# Nanobody mutations at the helical face of a GYD domain protein

The target was a GYD domain-containing protein from Pseudomonadota. Its site was helical, with hydrophobic residues flanked by lysines and glutamates.

Target sequence: MSYVTVSNWNLESWDDSMLGIAQDKFVPMIQALGATTVSMVRTGDLSMMVVTHYPDGETAKIAAEKISEIRSEAAAEFSMSLVSVQAGEVLASG

Starting nanobody (VHH): QVQLQESGGGLVQAGGSLRLSCAASGSDFIFNSLGWYRQAPGKEREFVAGITAFDRIEYADSVKGRFTISRDNAKNTVYLQMNSLKPEDTAVYYCAVRRLGSGGVNLGDESDWNYWGQGTQVTVSS

All structures and binding outcomes here were computed, not measured. Numbering runs sequentially along each chain rather than following an antibody scheme. A script chose the mutations, always applying them to the best nanobody design so far.

## 1. R99→G + S102→P + W113→Y

None of these CDR3 residues had steady contact with the target. Relative to the starting design, predicted binding stayed about the same, and the mutations were not kept. G99 only grazed target E73, P102 grazed target S72, and Y113 stayed clear, so little changed at the interface.

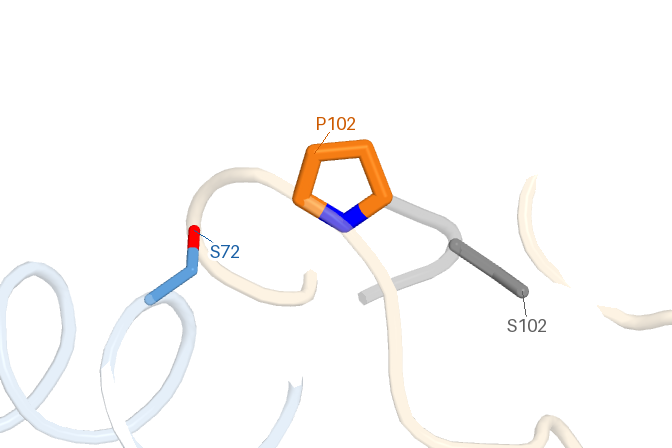
S102→P near target S72, with the old side chain gray, the new one orange and the target blue. Here and below, any dashes link polar atoms that lie close in one sampled model; a bond that most other predictions lack is treated as absent in the text.

## 2. G101→N + V105→L

In CDR3, G101 made a backbone hydrogen bond to target E73, and V105 rested against target A76. The model expected binding to rise, and this became the best design so far. N101 kept that bond and added one to the backbone of target E69, while L105 reached both A76 and E77. The added polar anchor, the longer hydrophobic side chain or both may have helped.

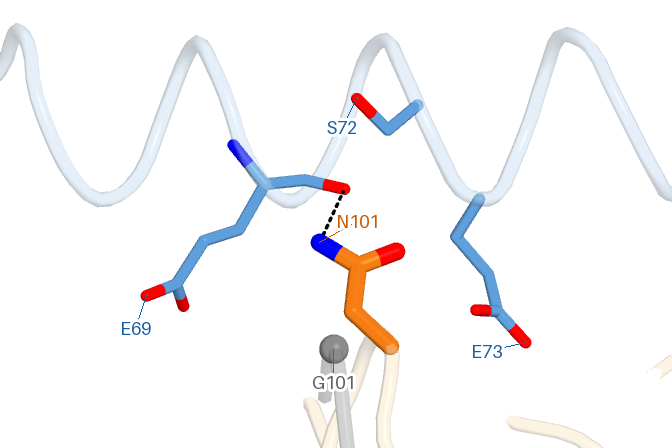
G101→N with target E69, S72 and E73.

## 3. F31→R + R56→K + L105→F

F31 in CDR1 lay against target M29, L33, K66 and I70. R56 in CDR2 formed a salt bridge with target E77, and L105 touched target A76 and E77. Taken together, the mutations appeared to strongly disfavor predicted binding and were dropped. The variant could not be placed reliably. Putting a charge into the largely hydrophobic patch under F31 was a plausible cause, though not an isolated one.

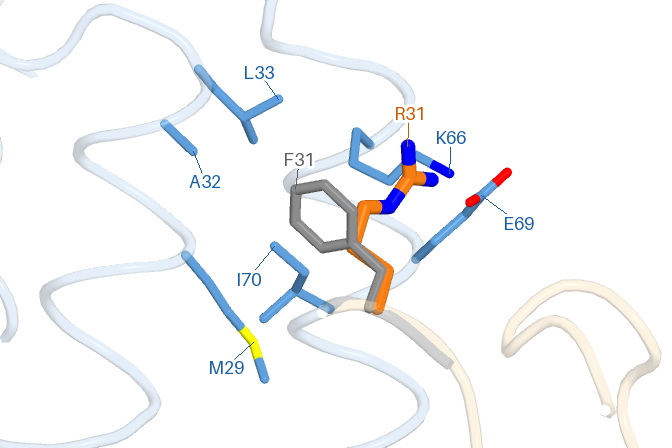
F31→R overlaid on the earlier pose, near target M29, L33, K66 and I70.

## 4. R56→K + N101→S + D112→S

R56 paired with target E77, N101 hydrogen-bonded to target E69 and E73, and D112 in CDR3 had no regular partner. With these mutations, the model suggested, the nanobody might well bind less avidly, so they were set aside. K56 touched E77 without a salt bridge, S101 lost its hydrogen bonds, and S112 remained uninvolved. The missing polar links probably outweighed new packing between L105 and target E73.

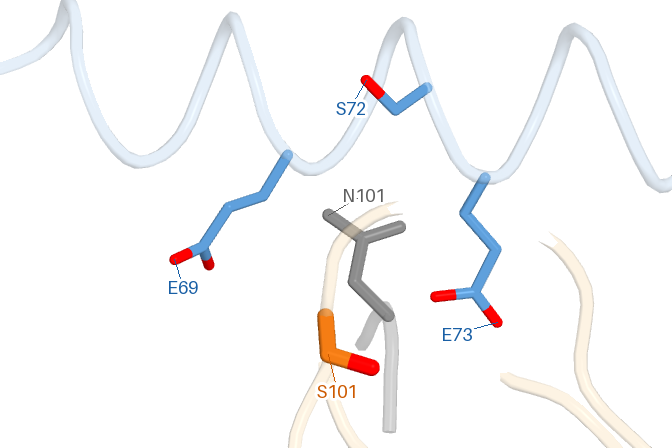
N101→S with target E69, S72 and E73.

## 5. I30→M + F54→Y + D55→E

I30 in CDR1 touched target M29. In CDR2, F54 nestled among target F26, M29, E73, A74, E77 and F78, and D55 formed a salt bridge with target K25. The set amounted to a large downgrade in predicted binding and was discarded. No dependable pose emerged. Each mutation looked conservative, but a tyrosine hydroxyl may fit poorly in the F54 pocket, and the longer residues at 30 and 55 could also have contributed.

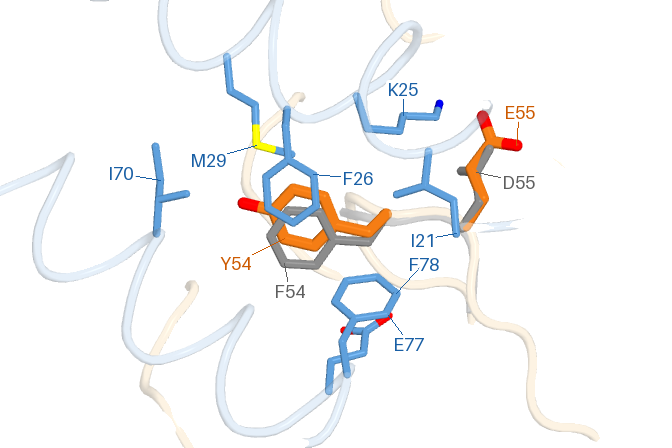
F54→Y + D55→E overlaid on the earlier pose, near target K25, F26, M29 and F78.

## 6. R56→K + N101→S + L105→V

R56 again started out paired with target E77, N101 bonded to target E69 and E73, and L105 against target A76 and E77. The mutations likely made a looser binder in the model and were not kept. The losses at 56 and 101 matched variant 4, and V105 only brushed target E73. A new backbone hydrogen bond from G103 to target S72 apparently did not compensate.

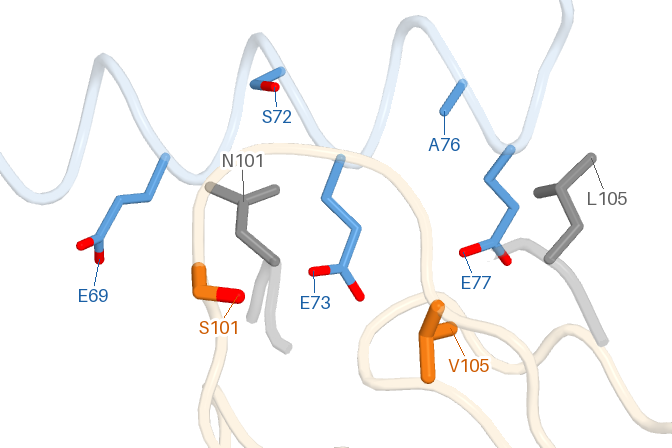
N101→S + L105→V with target E69, E73, A76 and E77.

## 7. S102→G + G103→R + L105→I

S102 and G103 in CDR3 had no stable contacts, while L105 lay on target A76 and E77. Relative to variant 2, predicted binding improved, making this the best design so far. G102 gained a backbone hydrogen bond to target E73, R103 grazed that residue, and I105 had no steady contact. L100 gained a backbone bond to target K66, while N101 lost its bond to target E69. Glycine's flexibility may have let the loop settle into a better fit.

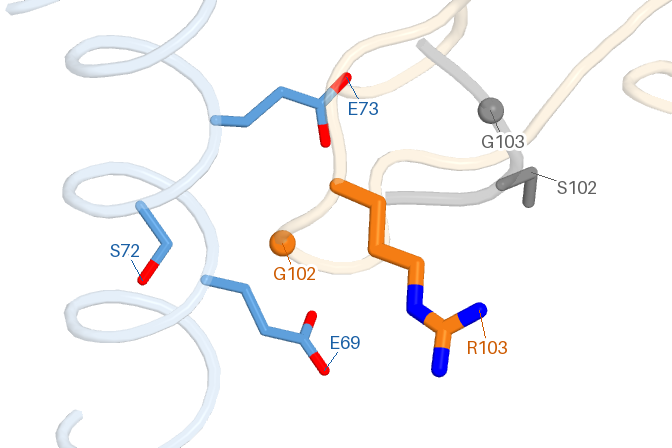
S102→G + G103→R with target E69, S72 and E73.

## 8. E58→Y + N101→S + R103→G

E58 in CDR2 had no steady contact, N101 bonded through its backbone to target E73, and R103 grazed E73. The model expected binding to fall, and variant 7 stayed in place. Contacts at the mutated positions hardly changed and did not explain the result. Elsewhere, R56 lost its salt bridge to target E77 but touched target F78, and A53 gained a backbone bond to target K25.

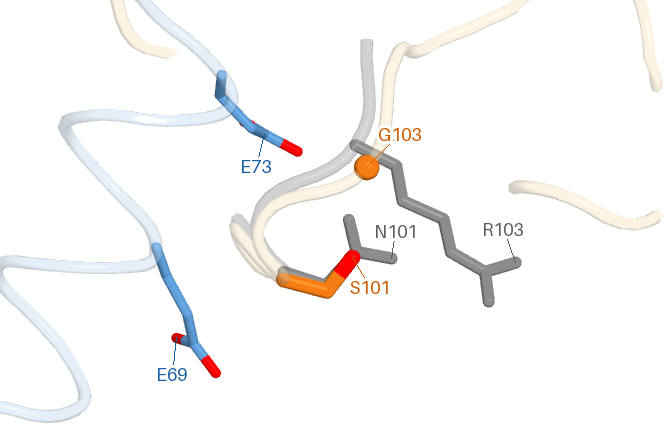
N101→S + R103→G with target E69 and E73.

## 9. D55→Q + R98→Y + G104→E

D55 formed a salt bridge with target K25, as did R98 in CDR3 with target E73. G104 lightly touched target E73 and A76. As a group, the mutations appeared to weigh heavily against predicted binding and were rejected. The pose became uncertain. Removing both charge pairs while adding an acid beside an acidic helix offered a plausible explanation.

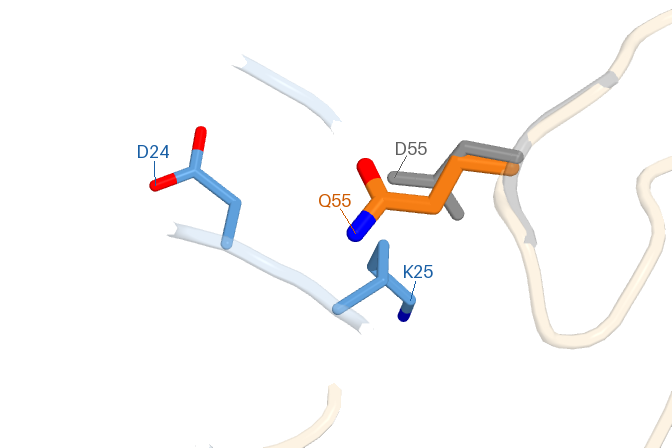
D55→Q overlaid on the earlier pose, near target D24 and K25.

## 10. N101→S + G102→T + N106→G

N101 and G102 each made a backbone hydrogen bond to target E73, while N106 in CDR3 had no lasting contact. By the prediction, this variant might well bind far less avidly, and it was dropped. S101 kept its bond and G106 stayed clear, but T102 traded its bond for packing on target S72. L100 also lost its bond to target K66. Branched threonine may have distorted the turn that glycine allowed.

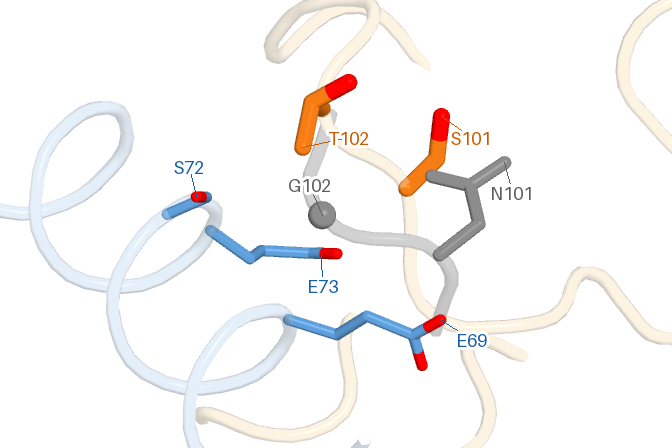
N101→S + G102→T with target E69, S72 and E73.

## 11. R56→K + N101→G + G102→L

R56 paired with target E77, and the backbones of N101 and G102 engaged target E73. This combination was a steep downgrade in modelled binding and was not carried forward. K56 replaced the salt bridge with a backbone hydrogen bond, and G101 still bonded to E73. L102 lost its bond and leaned on target E69, and the bond from L100 to target K66 disappeared. A side chain at 102 again seemed to disturb the loop.

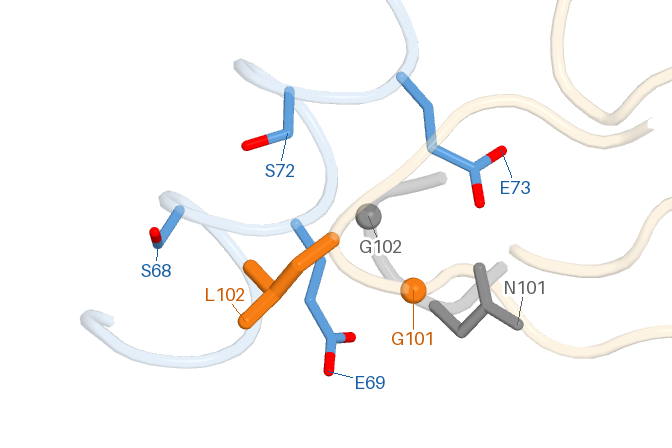
N101→G + G102→L with target S68, E69, S72 and E73.

## 12. A53→L + R56→N + G104→P

A53 in CDR2 skimmed target K25 and M29, R56 formed its salt bridge with target E77, and G104 skimmed target E73 and A76. The mutations likely made a tighter binder in the model, and this became the best design so far. L53 packed against M29, N56 hydrogen-bonded to E77, and P104 rested on A76. At target K66, F31 lost contact and L100 swapped its backbone bond for packing. Added hydrophobic contact and a stiffer CDR3 may have helped, though no mutation was tested alone.

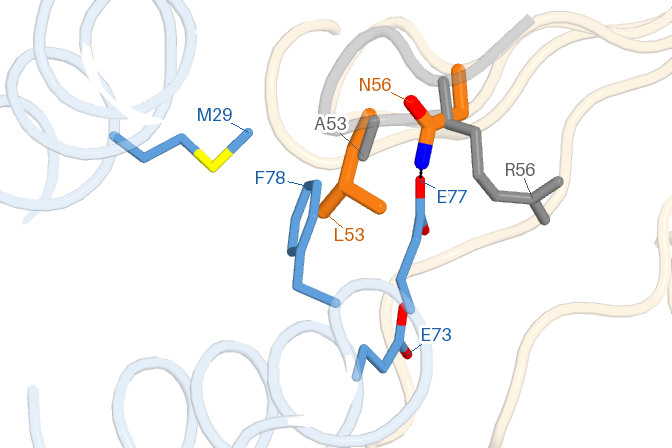
A53→L + R56→N with target M29, E73, E77 and F78.

## 13. N56→R + G102→S

N56 hydrogen-bonded to target E77, and G102 to target E73. Relative to variant 12, predicted binding deteriorated sharply, so these reversions were discarded. R56 touched E77 without recovering its salt bridge. S102 merely brushed target E69 and S72, and both it and N101 lacked the bonds to E73. Losing these anchors probably outweighed new packing by L53 on target E73 and F54 on target I21.

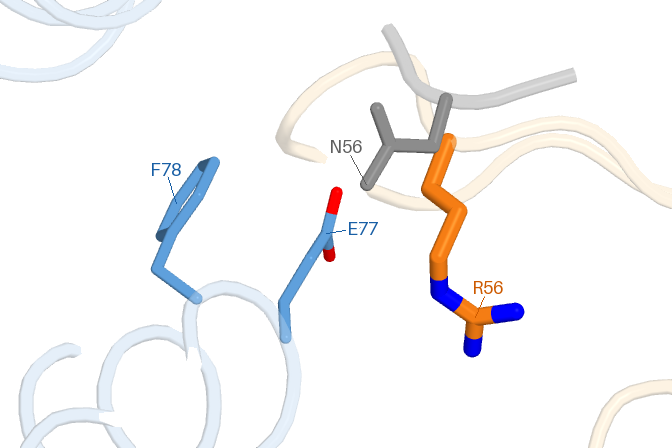
N56→R with target E77 and F78.

## 14. N56→K + G102→R + I105→V

N56 and G102 bonded to target E77 and E73 respectively, and I105 lightly touched both. The model expected binding to fall steeply, and the variant was set aside. K56 touched E77 without a hydrogen bond, and V105 grazed E73. R102 hydrogen-bonded to target S68 and lay along E69, but these contacts seemed a poor substitute for the backbone bond to E73.

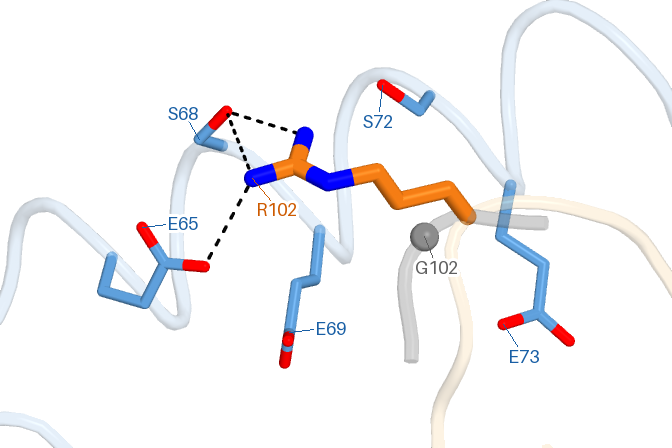
G102→R with target S68, E69, S72 and E73.

## 15. L53→A + G102→T + P104→G

L53 packed against target M29, G102 bonded to target E73, and P104 sat on target A76. Together, the mutations appeared to strongly disfavor computed binding and were not kept. A53 and T102 made only glancing contacts, and G104 made no steady ones. F31 regained target K66, but F54 lost target I70 and N56 no longer packed on target E77, suggesting a looser fit across both CDR2 and CDR3.

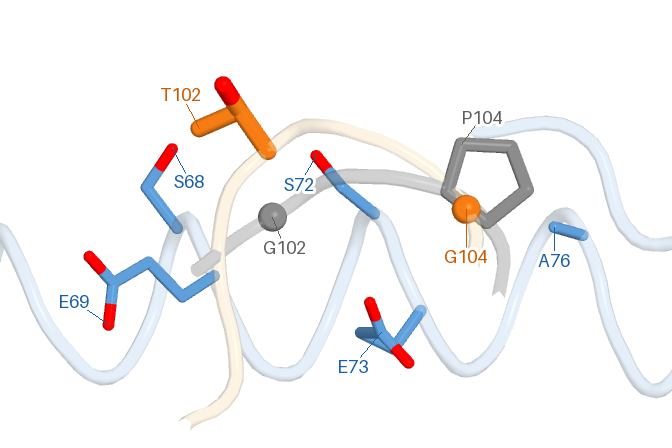
G102→T + P104→G with target E69, S72, E73 and A76.

## 16. F54→D + R103→I + I105→Y

F54 filled the pocket formed by target F26, M29, I70, E73, A74, E77 and F78. R103 brushed target E73, and I105 brushed E73 and E77. The model suggested that this variant might well bind much less avidly, and it was rejected. No trustworthy pose was found. Aspartate removed the aromatic ring and put negative charge near the target's glutamates, making it the likeliest contributor.

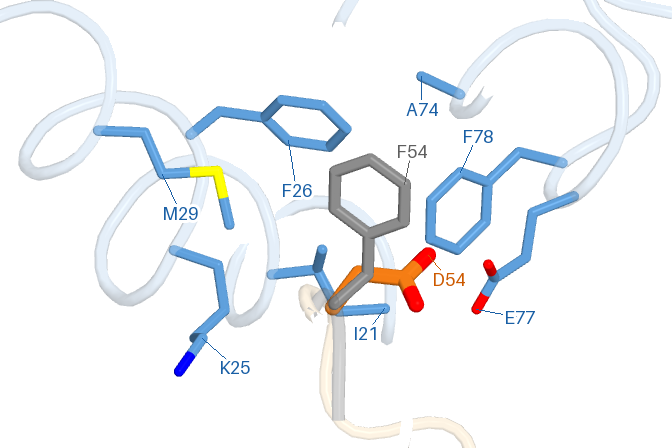
F54→D overlaid on the earlier pose, near target F26, M29, E77 and F78.

## The final design

Variant 12 was the best overall, carrying A53→L + R56→N + G101→N + S102→G + G103→R + G104→P + V105→I relative to the start. Its predicted binding was far better than the starting design's, and its interface was modelled with confidence.

Final sequence: QVQLQESGGGLVQAGGSLRLSCAASGSDFIFNSLGWYRQAPGKEREFVAGITLFDNIEYADSVKGRFTISRDNAKNTVYLQMNSLKPEDTAVYYCAVRRLNGRPINLGDESDWNYWGQGTQVTVSS

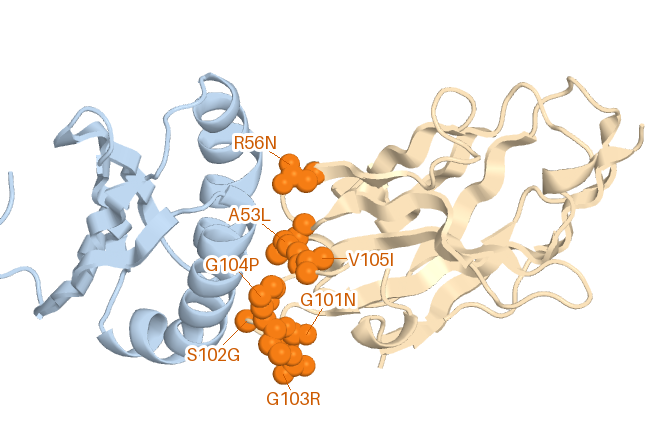
The final complex, with the target pale blue, the nanobody pale orange and side chains differing from the start as orange spheres.

## What the predictions favor

The predictions favored hydrophobic cover for the patch around target M29. Nanobody F54 filled the pocket by target F26 and F78, F31 covered target L33 and I70, and I30 and L53 packed on M29. L100 and P104 extended the packing along the helix from target K66 to A76.

Around that core, the favored design paired an acid at 55 with target K25 and an arginine at 98 with target E73. T52 and N56 hydrogen-bonded to target E77, so a neutral polar side chain sufficed at 56. The backbones of N101 and G102 also engaged target E73.

The clearest thing to avoid was replacing G102 once it was in place: every such variant lost that residue's bond to target E73 and had far weaker predicted binding. Variants with a charge at 31, tyrosine or aspartate at 54, a replacement for D55, lysine at 56 or serine at 101 also fared worse. All these mutations came with others, so their individual effects remain inferences.